The surface covered by the binder is a stretch of helices on an anti-sigma factor antagonist from Pseudomonadota, rich in small and nonpolar side chains and bordered by loops and charged residues. The binder is a nanobody with three binding loops, CDR1, CDR2 and CDR3.

Target sequence: MKLNHKDFNGARLVTVCEDRIDAVCAIQFKDEMRKLTDEGPNRVVLDMSQVQFLDSSGLGAVVAVLKAKKSEQSLELASLQPAVHKVFRLTRMDTVFSIHDDATAAIESVANAS

Starting nanobody: QVQLQESGGGLVQPGGSLRLSCAASGFTLNTSVMYWVRQAPEKGLEWVSTIFASLGFDYYADSVKGRFTVSRDNAKNTLYLQMNSLKPEDAAQYYCAKLRESYDGPTLEYRGQGTQVTVSS

Backbone model:
Amino acid sequence: MKLNHKDFNGARLVTVCEDRIDAVCAIQFKDEMRKLTDEGPNRVVLDMSQVQFLDSSGLGAVVAVLKAKKSEQSLELASLQPAVHKVFRLTRMDTVFSIHDDATAAIESVANAS
Amino acid sequence: QVQLQESGGGLVQPGGSLRLSCAASGFTLNTSVMYWVRQAPEKGLEWVSTIFASLGFDYYADSVKGRFTVSRDNAKNTLYLQMNSLKPEDAAQYYCAKLRESYDGPTLEYRGQGTQVTVSS
């Protein structure tokens, strides 16, 4: 599981550099994301533009990261491909996450909000 | 072959309780993400709860939080929805559902036929 990150305007943009978040990598994804959310800016935007497939284990890992966050922190999603977005919609987890169409736009909007 | 069958619906008075069951076959509940949805007449599907069994987490819609609780019996491969302090607005057909593990095709869900909950004085 490869995650890249950069900080911009008081937010951390984390990019998933894999085409899948599934049972094979769900634990590693969860562990790496916890490291990236435990230290750094309170606002984290997860760029999922490269992710083509998300199964139940992958969904569970993303939700686990959200559940583990501190109350002053946020985890937002961005650039979900249609098949991945449908996983969130069917399970109604799209009502639990802030989901942006574009990761770059989401990061730029942080400057306006702060 | 994945199958889901809901049961335990019925008529109850406001303030009463019911426990719905979702009997599962063709997969093991303890490794799956399950969810409950409901549909009142002439309305769309409303989300009730999502269960992340392997992670020990449950989420609830605000409209049911504090009144509804999910649980499971792994020996029976059965998911439960305990509904307390029922209100008229809770009357609906209740479904349990599971994501289909997808391949190159569209993402789909498995859903049972549902069980009816009626709340009237």

All structures here are modeled, so every effect on binding is a prediction and not a measurement. Residues are numbered sequentially along each chain, not by an antibody scheme. Each round makes substitutions in the working design, the best nanobody so far.

Round 1 changes threonine 50 to tyrosine, phenylalanine 57 to tyrosine and serine 102 to phenylalanine. Thr50 hydrogen-bonds to the target's Thr91 backbone and touches Met93, Phe57 lies against target Ala64 and Lys67, and Ser102 grazes target Phe53. What outcome for binding would you anticipate?

Result: A large predicted decline. No reliable pose emerges, so the cause cannot be traced, and the starting design stays.

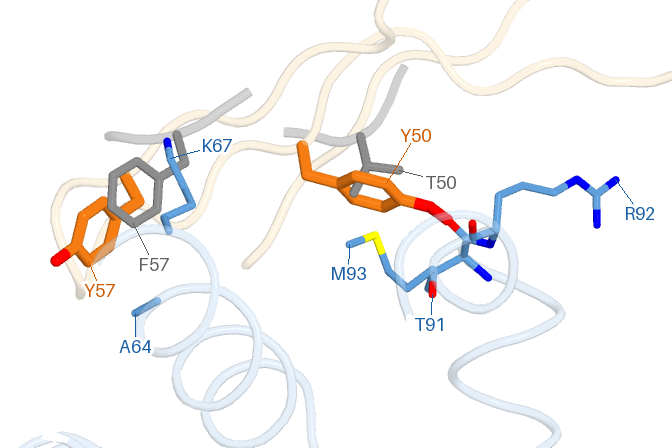
Phenylalanine 57 to tyrosine and threonine 50 to tyrosine near target Lys67, Thr91 and Met93, with old side chains gray, new ones orange and target residues blue. Only one of the repeated predictions is pictured each time, with dashes for its possible hydrogen bonds; the text goes by what most predictions agree on, which may be fewer bonds.

Round 2 changes tyrosine 35 to glycine and aspartate 58 to arginine. Tyr35 rests on target Leu90 and Thr91, while Asp58 hardly reaches target Lys67. Is predicted binding preserved, improved or reduced?

Result: Greatly reduced. The complex cannot be modeled with confidence. Losing the ring may leave a gap, but neither substitution is tested alone.

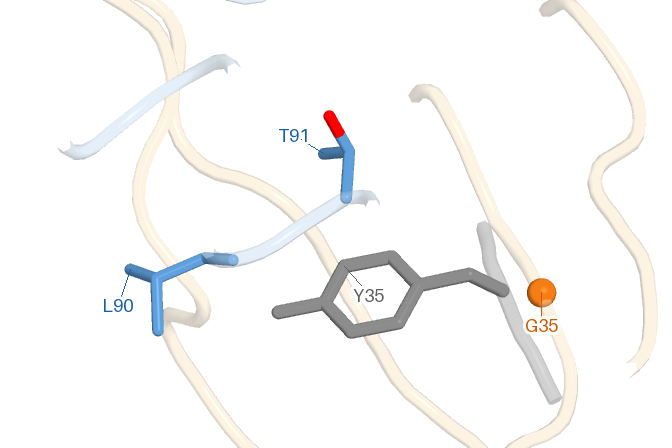
Tyrosine 35 to glycine, laid onto the earlier design's pose, beside target Leu90 and Thr91.

Round 3 changes leucine 55 to isoleucine, glutamate 101 to valine and threonine 107 to proline. Leu55 touches target Gly60. Glu101 sits against target Asp55 and hydrogen-bonds to Ser56. Thr107 contacts target Lys86 and Leu90, with a backbone hydrogen bond to the lysine. What is the impact on binding strength?

Result: Predicted strength increases greatly, and all three substitutions enter the working design. Ile55 meets target Val63 and Ala64, Val101 meets target Phe53 and Asp55, and Pro107 lies on target Ala83, Lys86 and Val87, keeping the backbone bond. Relief of repulsion between two acids and better nonpolar packing probably contribute, in unknown shares.

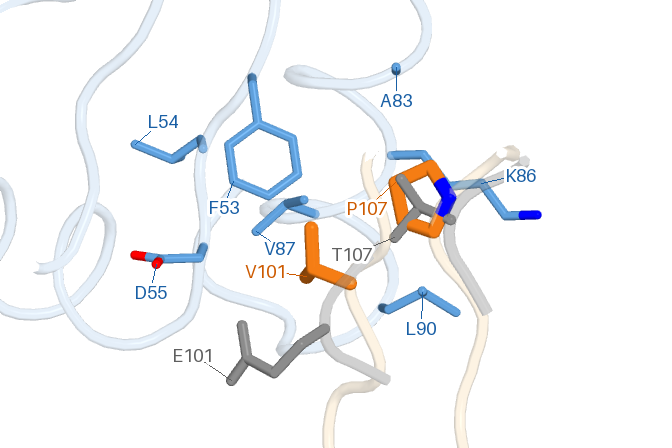
Threonine 107 to proline and glutamate 101 to valine, with target Phe53, Asp55, Ala83, Lys86 and Val87.

Round 4 changes leucine 108 to glycine. Leu108 only brushes target Lys86 and Leu90. True or false: is this variant predicted to bind less tightly than the working design?

Result: False; it is predicted to bind more tightly, and the glycine is kept. Gly108 just grazes target Leu90, so contacts do not explain the gain. Glycine may let CDR3 bend more comfortably after the proline.

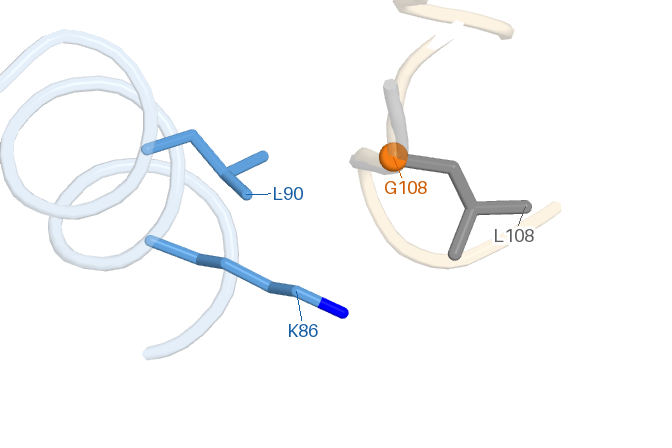
Leucine 108 to glycine beside target Lys86 and Leu90.

Round 5 changes tyrosine 59 to phenylalanine and proline 107 to tyrosine. Tyr59 touches target Val63, Met93 and Val96, and Pro107 covers target Ala83, Lys86 and Val87. Does the pair enhance binding?

Result: No, it reduces predicted binding. Phe59 adds target Lys67, while Tyr107 reaches target Phe53 and hydrogen-bonds to the Leu54 backbone. These extra contacts may not make up for losing proline's fit or the Tyr59 hydroxyl.

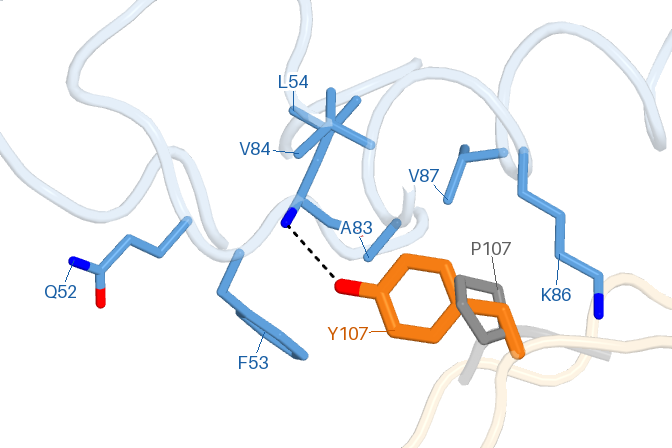
Proline 107 to tyrosine among target Phe53, Leu54, Ala83, Lys86 and Val87.

Round 6 returns proline 107 to threonine, removing the ring from target Ala83, Lys86 and Val87. What would you expect from this substitution alone?

Result: A predicted decline. Thr107 keeps the backbone bond and its contacts with target Lys86 and Val87, but loses Ala83. Proline itself therefore contributes, probably through nonpolar contact with this helix and perhaps by stiffening the loop.

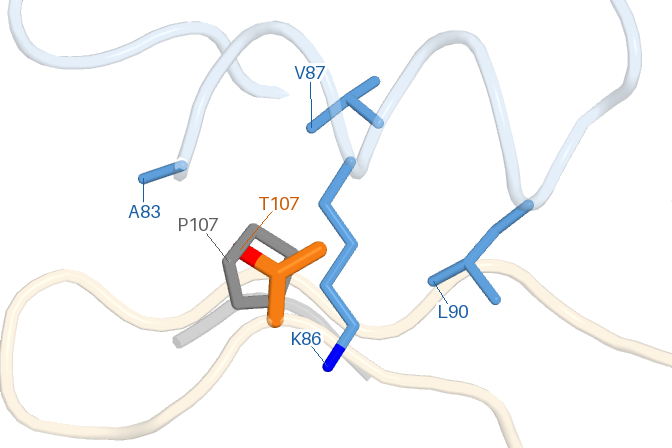
Proline 107 to threonine against target Ala83, Lys86 and Val87.

Round 7 changes tyrosine 59 to tryptophan and leucine 99 to tyrosine. Tyr59 lies on target Val63, Met93 and Val96, and Leu99 on target Val87, Leu90 and Thr91. Does modeled binding hold, improve or fall?

Result: It falls sharply. Trp59 shifts from target Val63 to Arg92, bonding to its backbone. Tyr99 leaves target Leu90 and Thr91 for Asp55 and Ser56, and binder Val33 loses target Ser56 and Leu59. The larger rings may crowd a closely fitted region.

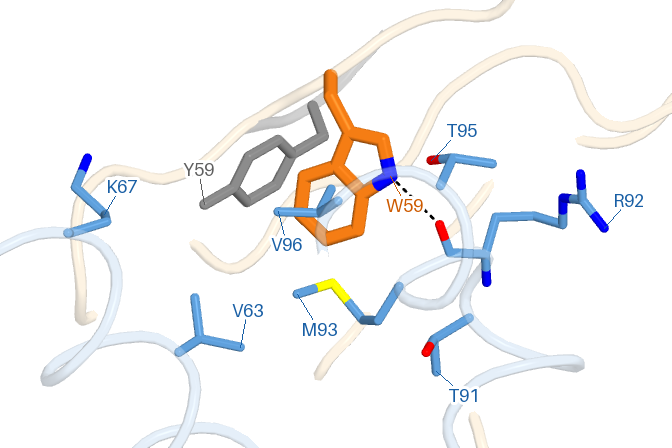
Tyrosine 59 to tryptophan with target Val63, Arg92, Met93 and Val96.

Round 8 changes phenylalanine 52 to tyrosine and proline 107 to glutamate. Phe52 contacts target Leu59, Gly60, Val63 and Met93, while Pro107 contacts target Ala83, Lys86 and Val87. How does binding strength respond?

Result: Predicted strength decreases greatly, with no dependable pose to inspect. Both substitutions bring polar groups to largely nonpolar surfaces, which is a possible cause.

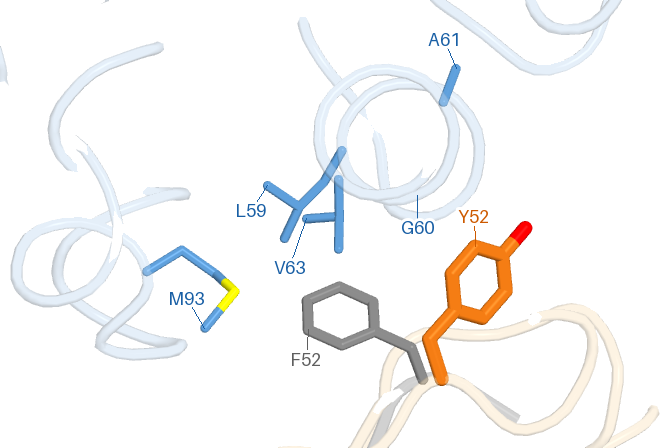
Phenylalanine 52 to tyrosine near target Leu59, Gly60, Val63 and Met93.

Round 9 changes valine 33 to asparagine. Val33 nestles among target Ser56, Leu59 and Thr91. Is it true or false that the variant binds less tightly?

Result: True, it is predicted to bind far less tightly. Asn33 hydrogen-bonds to the side chain and backbone of target Ser56 but gives up Leu59 and Thr91. The bonds apparently cannot repay the lost packing and the cost of taking an amide out of water.

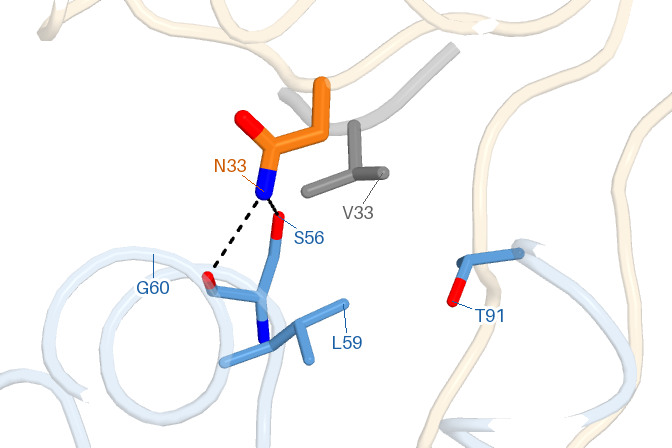
Valine 33 to asparagine among target Ser56, Leu59 and Thr91.

Round 10 changes tyrosine 35 to phenylalanine and leucine 99 to tyrosine. Both original residues touch target Leu90 and Thr91, and Leu99 also touches Val87. Does this variant bind better?

Result: No, predicted binding is much weaker. Phe35 retains its contacts, but Tyr99 again moves toward target Asp55 and Ser56, now bonding to the Leu54 backbone. Shared with round 7, Tyr99 is the likelier cause, though it is not isolated.

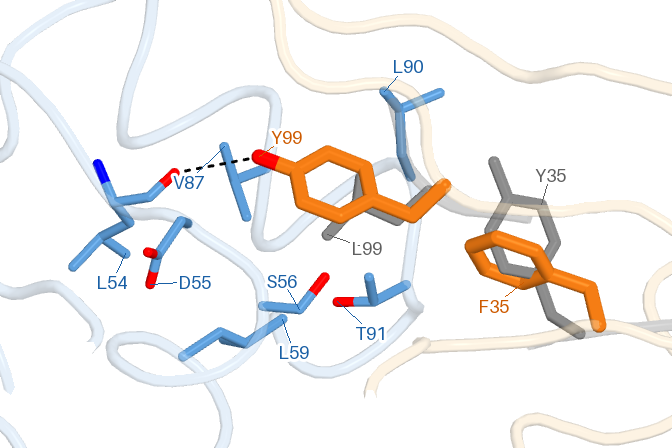
Leucine 99 to tyrosine and tyrosine 35 to phenylalanine, with target Leu54, Asp55, Ser56, Leu90 and Thr91.

Round 11 changes proline 107 to valine and glycine 108 to glutamate. Pro107 sits on target Ala83, Lys86 and Val87, and Gly108 skims target Leu90. What outcome would you anticipate?

Result: A steep predicted decline. Both positions keep their contacts, although binder Val33 loses target Leu59 and Thr91. The local contacts offer no explanation; replacing proline and glycine together may alter the loop's shape.

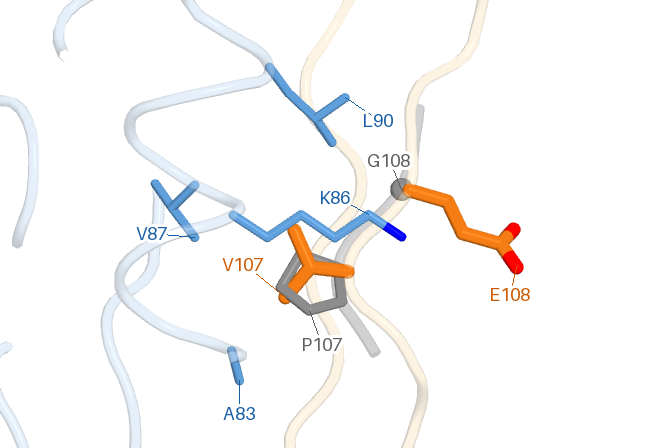
Proline 107 to valine and glycine 108 to glutamate beside target Ala83, Lys86, Val87 and Leu90.

Round 12 changes phenylalanine 52 to isoleucine and glycine 105 to glutamate. Phe52 spans target Leu59, Gly60, Val63 and Met93, whereas Gly105 has no consistent target contact. Is predicted binding preserved, improved or reduced?

Result: Improved, and both substitutions join the working design. Ile52 touches only target Val63, and Glu105 finds no steady partner. However, binder Thr50 now rests against target Thr91, and binder Ile55 gains target Gly60 and a backbone hydrogen bond to Lys67. The smaller side chain may let CDR2 settle better, though Glu105 could also contribute.

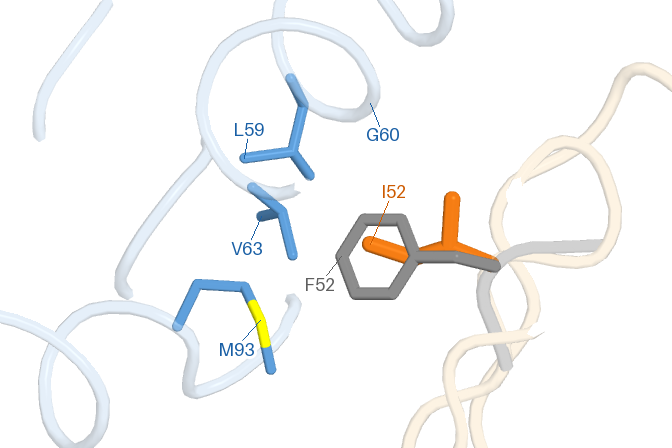
Phenylalanine 52 to isoleucine with target Leu59, Gly60, Val63 and Met93.

Round 13 changes isoleucine 55 to leucine, serine 102 to glycine and proline 107 to threonine. Ile55 touches target Gly60, Val63 and Ala64 and bonds to Lys67. Ser102 grazes target Phe53, and Pro107 covers target Ala83, Lys86 and Val87. What happens to binding strength?

Result: Predicted strength decreases. Leu55 loses the bond to target Lys67, Thr107 loses target Ala83, and Gly102 stays marginal. Thr107 alone brings a decline in round 6, so it may be enough to explain this one.

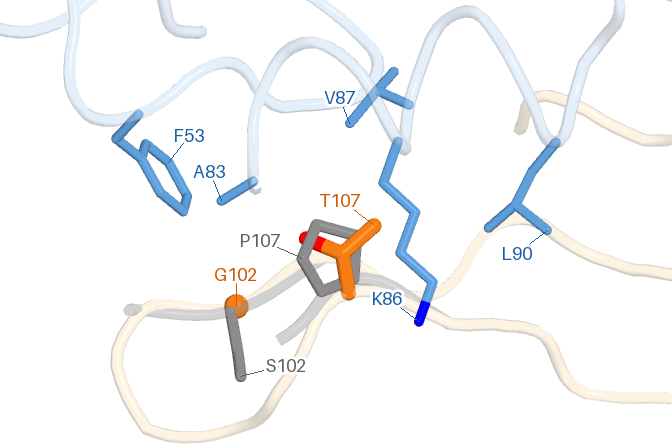
Proline 107 to threonine and serine 102 to glycine near target Phe53, Ala83, Lys86 and Val87.

Round 14 changes tyrosine 35 to threonine, isoleucine 52 to arginine and isoleucine 55 to threonine. Tyr35 rests on target Leu90 and Thr91. Both isoleucines touch target Val63, with Ile55 also reaching Gly60, Ala64 and Lys67. Is it true or false that binding weakens?

Result: True, it is predicted to weaken greatly, and no trustworthy pose is found. Replacing so much hydrophobic surface with polar or charged groups probably undermines the interface.

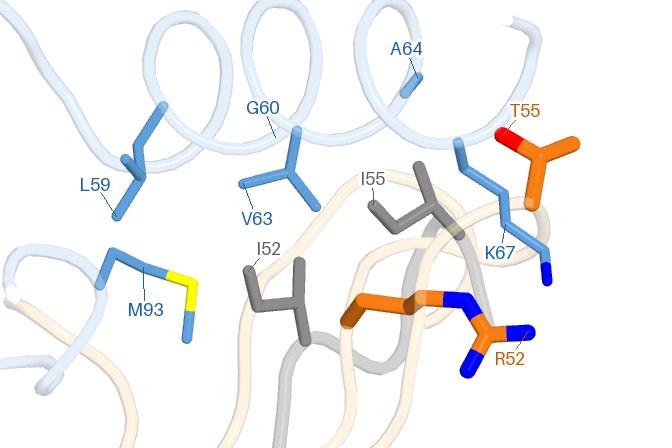
Isoleucine 52 to arginine and isoleucine 55 to threonine near target Gly60, Val63, Ala64 and Lys67.

Round 15 changes valine 33 to tyrosine, where the valine meets target Ser56, Leu59 and Thr91. Does the substitution enhance binding?

Result: No, it greatly reduces predicted binding. Tyr33 hydrogen-bonds to the backbone at target Ser56 and Gly60 but loses Thr91. Binder Thr50 also loses target Met93, and binder Ile55 loses target Gly60. The ring seems too large to fit without disturbing its neighbors.

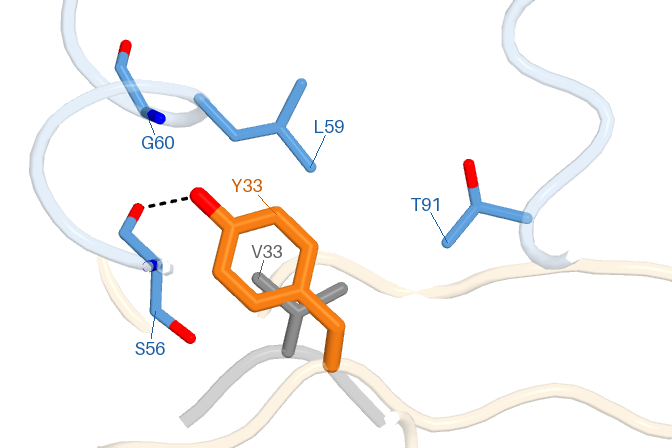
Valine 33 to tyrosine among target Ser56, Leu59, Gly60 and Thr91.

Round 16 changes glycine 56 to tryptophan, tyrosine 59 to leucine and tyrosine 103 to lysine. Gly56 brushes target Lys67. Tyr59 touches target Met93 and Val96 and hydrogen-bonds to Thr95. Tyr103 lies against target Arg20 and Phe53 and hydrogen-bonds to Arg20 and Asp22. What would you expect?

Result: Essentially no predicted change, so the working design stays. Trp56 makes a backbone bond to target Lys67, Leu59 keeps target Met93 and Val96, and Lys103 keeps target Phe53 while nearing the like-charged Arg20. The lost hydrogen bonds may matter little, or the effects may cancel.

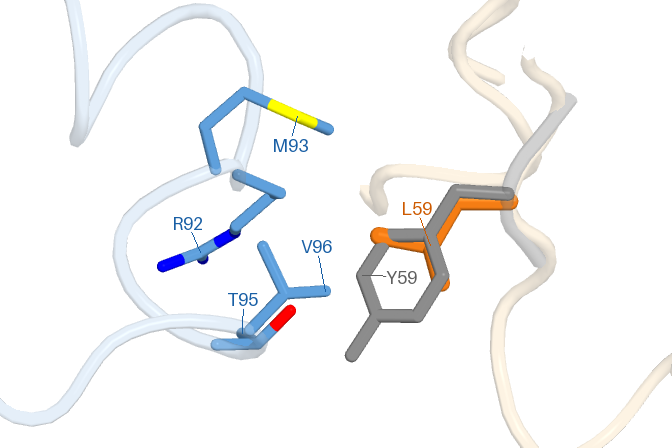
Tyrosine 59 to leucine beside target Met93, Thr95 and Val96.

Round 17 changes glycine 56 to serine and proline 107 to lysine. Gly56 scarcely meets target Lys67, while Pro107 lies on target Ala83, Lys86 and Val87. Is modeled binding maintained, strengthened or weakened?

Result: Greatly weakened. Ser56 gains a backbone bond to target Lys67, but Lys107 only grazes target Lys86. A long, positive side chain probably suits neither this small nonpolar patch nor the lysine beside it.

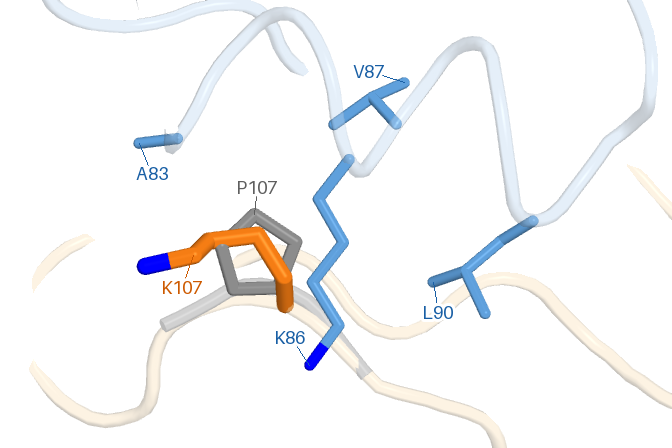
Proline 107 to lysine near target Ala83, Lys86 and Val87.

Round 18 changes alanine 53 to leucine, valine 101 to glycine and proline 107 to valine. Ala53 has no lasting target contact, Val101 touches target Asp55, and Pro107 covers target Ala83, Lys86 and Val87. What is the effect on binding strength?

Result: Predicted strength decreases. Leu53 finds no steady partner and Val107 reproduces proline's contacts, but Gly101 hardly reaches target Phe53 and Asp55. The missing side chain at 101 is a plausible cause.

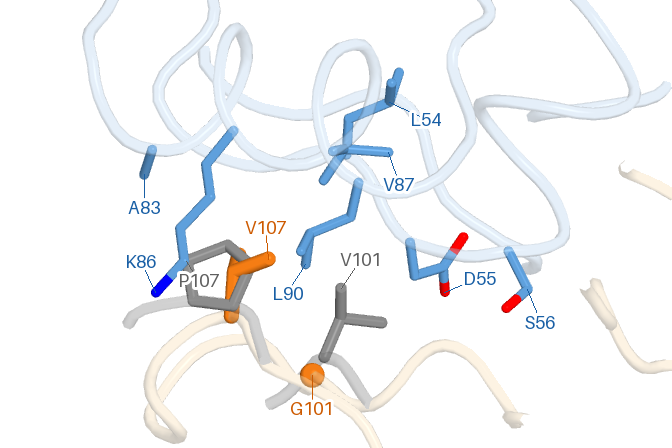
Proline 107 to valine and valine 101 to glycine, with target Asp55, Ala83, Lys86 and Val87.

Round 19 changes valine 101 to threonine, tyrosine 103 to proline and proline 107 to valine. Val101 touches target Asp55, Tyr103 engages target Arg20, Asp22 and Phe53, and Pro107 rests on target Ala83, Lys86 and Val87. Is it true or false that this variant binds less tightly?

Result: False; predicted binding is roughly equal, and the working design stays. Thr101 contacts target Phe53 and Asp55, Pro103 keeps target Phe53, and Val107 again matches proline's contacts. Valine thus seems tolerable at 107, which points toward its companion substitutions in rounds 11 and 18.

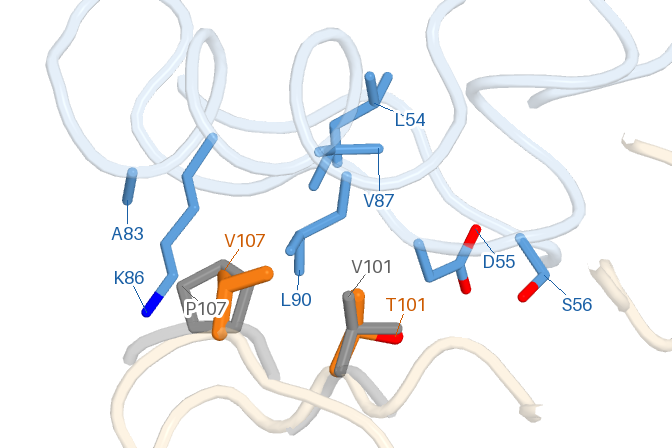
Proline 107 to valine and valine 101 to threonine, with target Asp55, Ala83, Lys86 and Val87.

The best design overall comes from round 12. It has a confidently modeled interface and is predicted to bind far better than the start. It carries phenylalanine 52 to isoleucine, leucine 55 to isoleucine, glutamate 101 to valine, glycine 105 to glutamate, threonine 107 to proline and leucine 108 to glycine.

Final nanobody: QVQLQESGGGLVQPGGSLRLSCAASGFTLNTSVMYWVRQAPEKGLEWVSTIIASIGFDYYADSVKGRFTVSRDNAKNTLYLQMNSLKPEDAAQYYCAKLRVSYDEPPGEYRGQGTQVTVSS

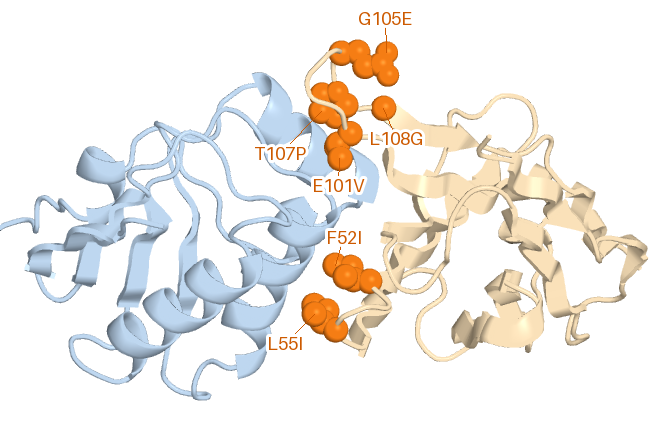
The whole final complex, with the target pale blue, the binder pale orange and side chains that differ from the start as orange spheres.

What does this target want from a binder? The predictions favor close nonpolar packing on its helices. Binder Val33, Tyr35, Thr50 and Leu99 gather around target Thr91 and reach the nearby Leu59, Val87, Leu90 and Met93. Every variant altering one of these binder residues fares much worse, although only position 33 is tested alone, and there compact valine beats both an amide and a large ring. In CDR2, the favored design places Ile52, Ile55 and Phe57 around target Val63, with a hydrophobic side chain at binder position 59 against target Met93 and Val96.

In CDR3, the predictions favor a small uncharged side chain at 101, valine or threonine, beside target Asp55. They favor proline at 107 over target Ala83 and Val87, with valine a possible substitute, and glycine at 108. Binder position 103 appears more forgiving.

They argue against bulky rings at binder positions 33 and 99, charge at 107, an acid facing target Asp55, and polar groups on the patch around target Val63, though much of this is inferred from combined substitutions. On this surface, new hydrogen bonds won at the expense of existing packing repeatedly accompany weaker predicted binding.